Fitting a nanobody to an ABM domain protein

The site on this ABM domain-containing protein from Roseobacteraceae posed a mixed chemical problem. Its helices, strands and loops presented greasy side chains to be covered, next to lysines and backbone groups that need polar partners once water is displaced. The structures here were predicted and every binding outcome was inferred from them, with nothing measured.

Target sequence: MKDIVAKTEPITIVVQFQTKPGQQDHAKEVVNRILRDVLAEEGNVNVQMFQDPDDPTKFLFIETFVSKAAETAHTQTPHMQRFYQEIAEPLDGESTLAYWRPYGLFEGAGARTVDFDLPN

Starting nanobody: EVQLVESGGGLVQAGGSLRLSCAASGFDVGFNEITWYRQAPGKEREWVAAIGYIRVLNYADSVKGRFTISRDNSKNTVYLQMNSLKPEDTAVYYCNVELVDEGGELVDYWGQGTQVTVSS

Each variant was built on the working design, the best one up to that point. All swaps were in the binder.

The first variant combined Y53F and L106P. In CDR2, Y53 had hydrogen-bonded to target E71 and rested on T75, Y84 and L97. In CDR3, L106 had covered target K7, K68, A69 and T72. The variant was predicted to bind far less avidly than the starting design. No reliable pose emerged, so the lost hydroxyl and the backbone constraint of proline remained only possible causes.

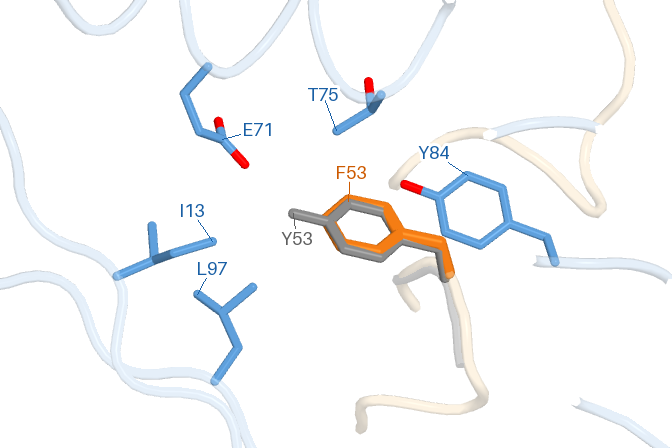
Y53F near target E71, T75 and Y84, with the old side chain gray, the new one orange and target residues blue. Dashes in these pictures mark polar contacts in a single prediction; the text goes by what most predictions agree on, which may be fewer bonds.

Next came R55L and V100W. R55 in CDR2 had hydrogen-bonded to the target backbone at A88, L91 and S95, while V100 in CDR3 had sat on target A69, T72 and A73. With these swaps, the modelled binder held the target far less firmly. Its placement was uncertain. Leucine cannot make arginine's side-chain hydrogen bonds, and tryptophan may have crowded the helix.

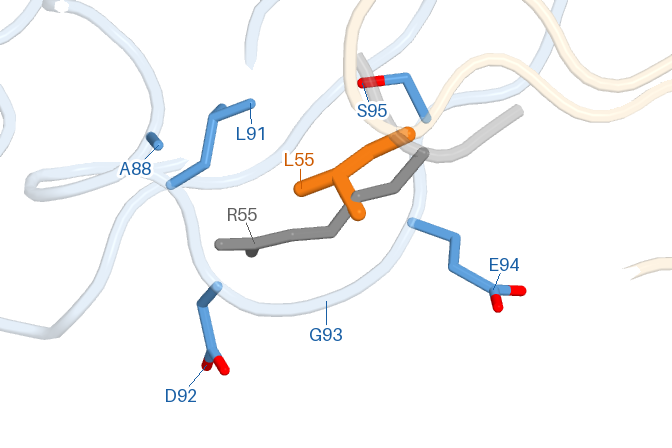
R55L beside target A88, L91 and S95.

I54V was paired with E98R. I54 in CDR2 had touched target Y84 and S95, and E98 in CDR3 had formed salt bridges with target K2 and K68. The variant showed sharply reduced predicted binding, without a dependable pose. Placing arginine near lysines plausibly turned attraction into repulsion.

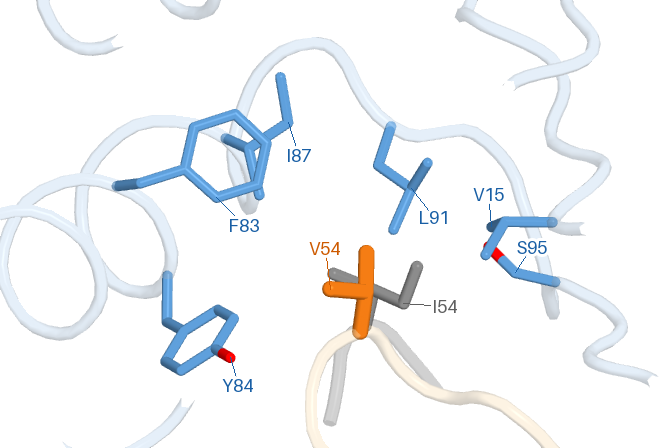
I54V among target F83, Y84, L91 and S95.

Another variant joined F31D, E98R and L106Y. F31 in CDR1 had lain against target Q81, Y84 and Q85, while the other two residues met the target's lysines. The combination was predicted to be a major setback. It gave no trustworthy complex, though lost aromatic contact, charge repulsion or added bulk could each have contributed.

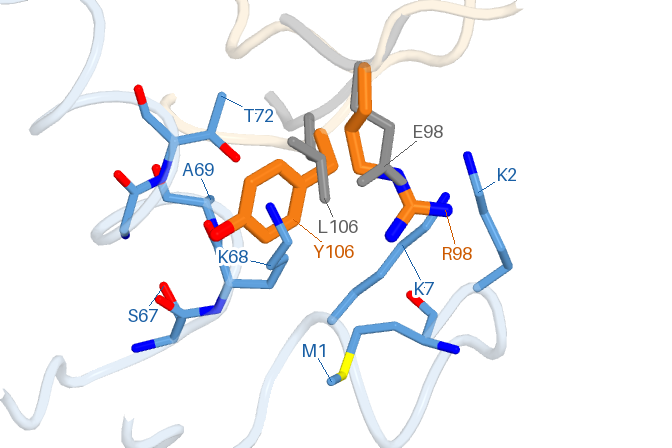
L106Y and E98R laid onto the earlier design's pose, near target K2, K7 and K68.

I54T and L106F changed the side chains that faced target Y84 and the K68 helix, respectively. The binder ended up binding far worse in the prediction, with no settled position. Threonine may have been too polar for its surroundings, or phenylalanine poorly shaped for the helix.

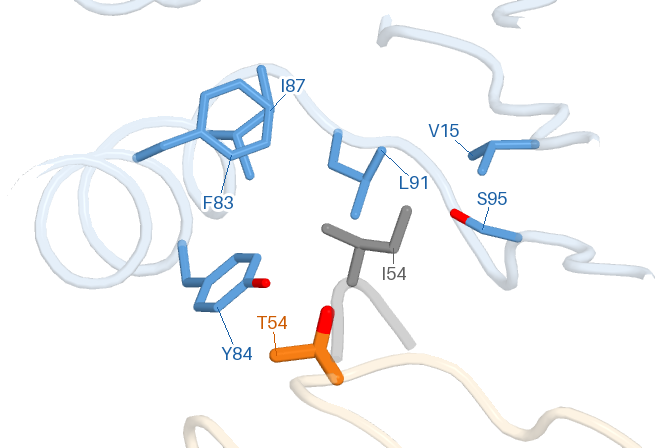
I54T laid onto the earlier design's pose, near target Y84, L91 and S95.

N32H came with I54L. N32 in CDR1 had only grazed target Q76, and I54 had leaned on target Y84 and S95. This variant was expected to bind more avidly and became the working design. H32 now rested against target Q76, while L54 kept the Y84 contact and the backbone hydrogen bond to S95. Fuller coverage of the glutamine or leucine's different branching may have helped.

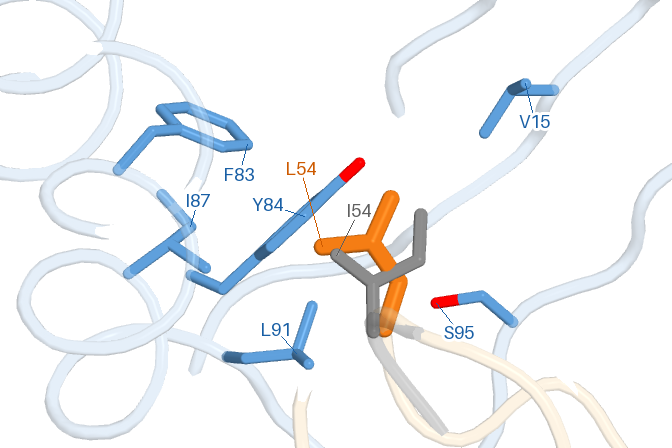
I54L among target Y84, I87, L91 and S95.

L99F and L106Y put rings in place of two CDR3 leucines, one touching target Q76 and the other K7, K68, A69 and T72. With both, the binder was predicted to hold the target much less firmly. No convincing pose was found, perhaps because the rings fitted badly against the helix.

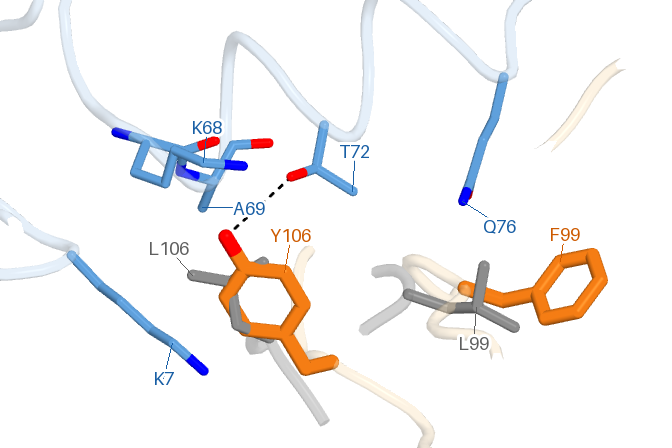
L106Y and L99F near target K7, K68, T72 and Q76.

Y53P and N58Q followed in CDR2. Y53 had supplied the hydrogen bond to target E71, and N58 had brushed target L97. The variant showed improved computed binding, and both swaps were carried forward. P53 retained only target Y84, and Q58 lightly touched target K2 and L97. Elsewhere, binder L54 reached target L91 and binder W47 met target K2. Proline may have shaped the loop favorably, and the E71 bond appeared dispensable here.

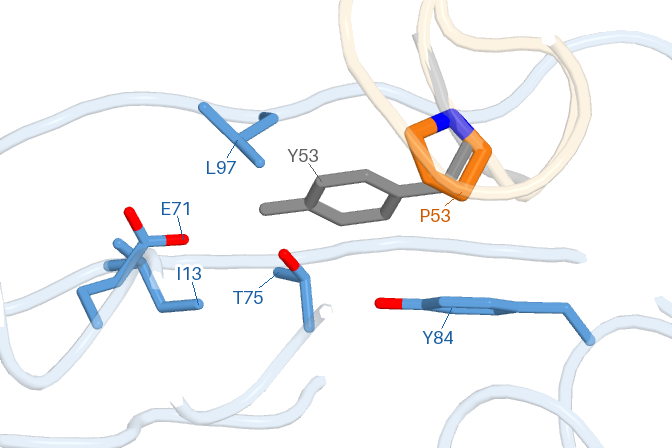
Y53P beside target E71, T75, Y84 and L97.

T35G and D108E altered a CDR1 residue with no lasting target contact and a CDR3 residue salt-bridged to target K7. The pair was predicted to be a wash and was not kept. E108 preserved the bridge, suggesting that either acid could serve, while binder W47 lost target K2.

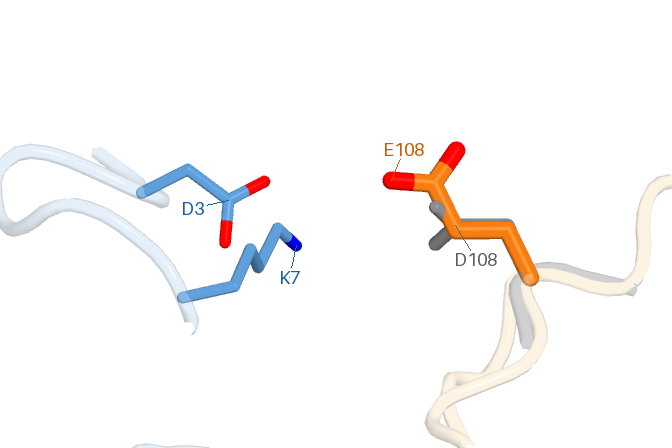
D108E near target D3 and K7.

P53S and L99I replaced residues resting on target Y84 and Q76, respectively. The modelled binder ended up binding far worse. S53 still met Y84, but I99 only skimmed Q76, and binder V100 and L106 lost target A69 and K68. A looser CDR2 or poorer helix coverage may have outweighed the hydrogen bonds gained elsewhere.

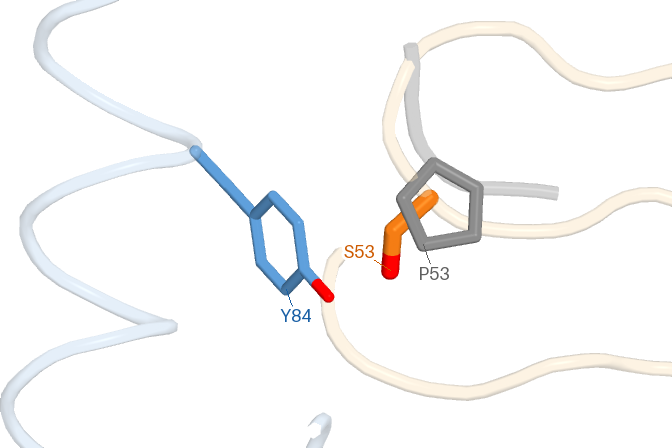
P53S against target Y84.

G104I and L106V both lay in CDR3, where G104 had grazed target A69 and L106 had spanned K7 and the helix. The variant was predicted to bind much less avidly than the working design. I104 found no steady partner, V106 kept only target A69 and T72, and binder L99 lost its hold on target Q76. Valine was probably too short to reach the lysines, though replacing glycine could also have strained the loop.

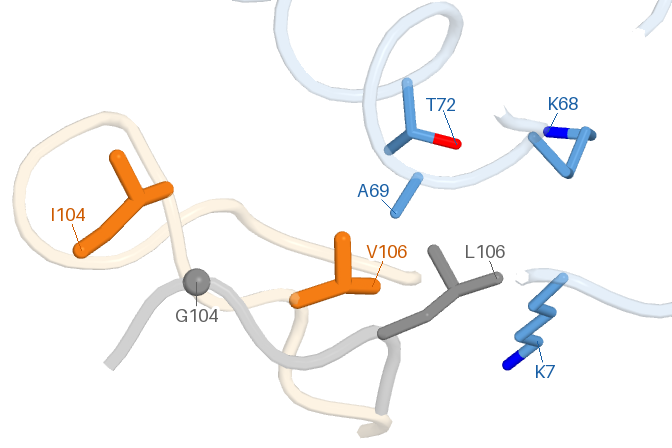
L106V and G104I near target K7, K68, A69 and T72.

L54Y, G104A and D108Y were tried together. The old residues had contacted the target at L91 and S95, faintly at A69, and at K7, respectively. With these swaps, the binder was expected to hold the target less firmly. Y54 touched target V15, Y84 and S95, A104 changed little, and Y108 contacted target D3 and V5 but exchanged the K7 salt bridge for a hydrogen bond. Binder R55 lost its bonds to the target backbone at L91 and G93, a cost that the new contacts may not have repaid.

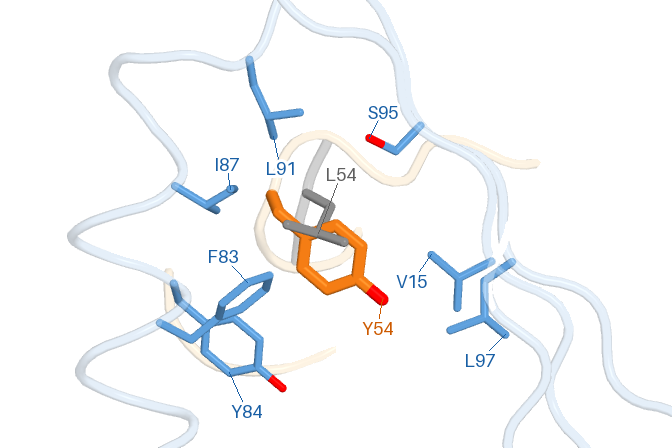
L54Y among target V15, Y84, L91 and S95.

G52L, L54M and L57I all fell in CDR2. G52 had lacked a steady contact, L54 had met target L91 and S95, and L57 had rested on target E94. The variant showed improved predicted binding and became the working design. M54 nestled among target F17, F83, I87 and L91, while L52 grazed target L97 and I57 kept E94. Binder E33 and R55 gained hydrogen bonds to target Y99 and the A88 backbone, respectively. Flexible methionine plausibly filled the hydrophobic pocket better, although its effect was not isolated.

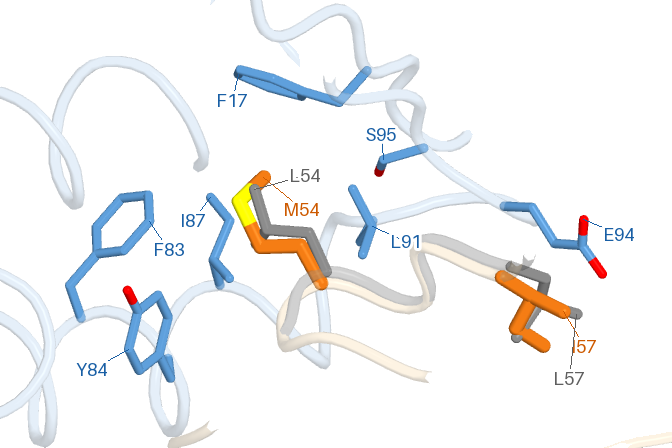
L54M and L57I with target F17, F83, I87, L91 and E94.

V56I was combined with E102P. V56 had lain along target S95, T96 and L97, whereas E102 in CDR3 had no regular partner. The variant was predicted to bind about as well as the working design, which stayed unchanged. I56 covered the same strand, P102 remained uninvolved, and binder M54 lost target I87. The extra carbon apparently added little.

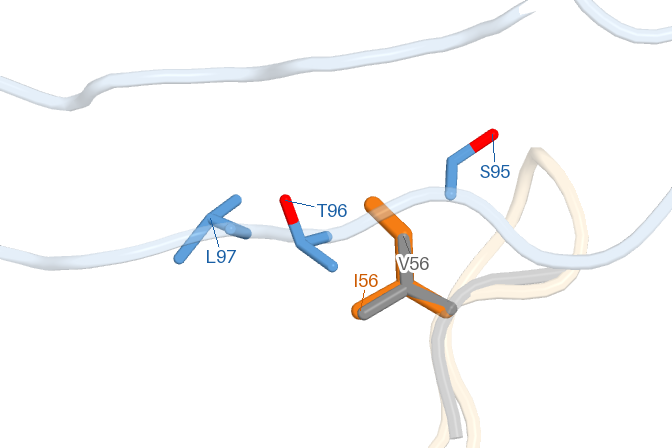
V56I along target S95, T96 and L97.

Then came F31A, Q58M and L106F. F31 had covered target Q81, Y84 and Q85, Q58 had hydrogen-bonded to the target's L97 backbone, and L106 had bridged K7 and the helix. The set was a predicted setback. A31 still met Q81 and Y84 but lost Q85, M58 lacked the hydrogen bond, and F106 touched only target A69 and T72. Any of these losses could have mattered.

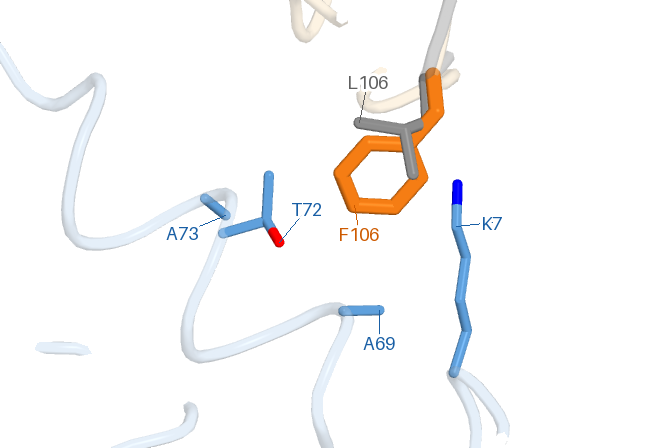
L106F near target K7, A69 and T72, with the old binder laid onto the new pose.

L52V, P53L and L99D changed residues that had brushed target L97, rested on Y84 and covered Q76, respectively. The binder ended up with far worse computed binding. V52 still grazed L97 and L53 added target T75, but D99 made only glancing contact with target T72 and Q76. Binder M54 lost target L91, and binder R55 and V100 lost hydrogen bonds to target G93 and Q76. Both loops may have been unseated.

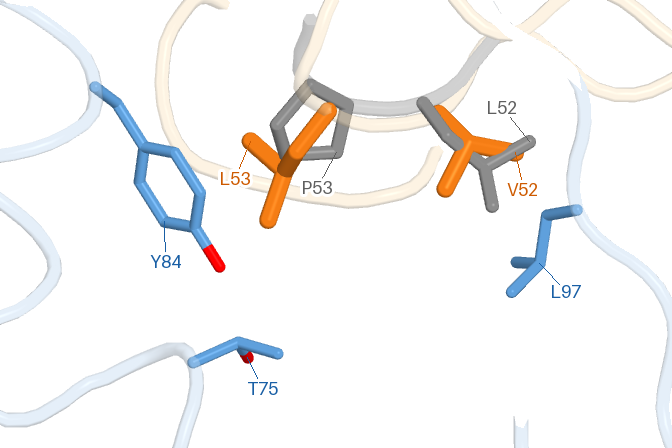
P53L and L52V near target T75, Y84 and L97.

The best design overall carried N32H, G52L, Y53P, I54M, L57I and N58Q. It was predicted to bind far better than the start, with a confidently modelled interface.

Final sequence: EVQLVESGGGLVQAGGSLRLSCAASGFDVGFHEITWYRQAPGKEREWVAAILPMRVIQYADSVKGRFTISRDNSKNTVYLQMNSLKPEDTAVYYCNVELVDEGGELVDYWGQGTQVTVSS

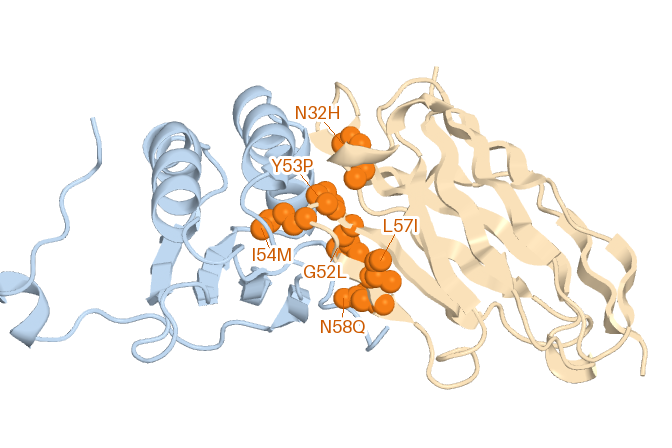
The final complex, with the target pale blue, the binder pale orange and side chains that differ from the start as orange spheres.

Because swaps always came in groups, the preferences of single positions remained inferences. In CDR2, the predictions favored proline at 53, a flexible hydrophobic residue such as methionine at 54 for the pocket of target F17, F83, I87 and L91, and arginine at 55 to bond with the target backbone. Valine or isoleucine at 56 suited the strand, with glutamine at 58 adding a hydrogen bond. In CDR1, they favored phenylalanine at 31 over target Y84 and histidine at 32 against target Q76.

In CDR3, they favored aliphatic L99, V100 and L106 along the target helix, and acids at binder positions 98 and 108 near the lysines. They argued against a positive charge at 98, small residues at 31, and valine, threonine or tyrosine at 54. Every variant that replaced binder L99 or L106 was predicted to bind worse, making those leucines the ones to leave in place.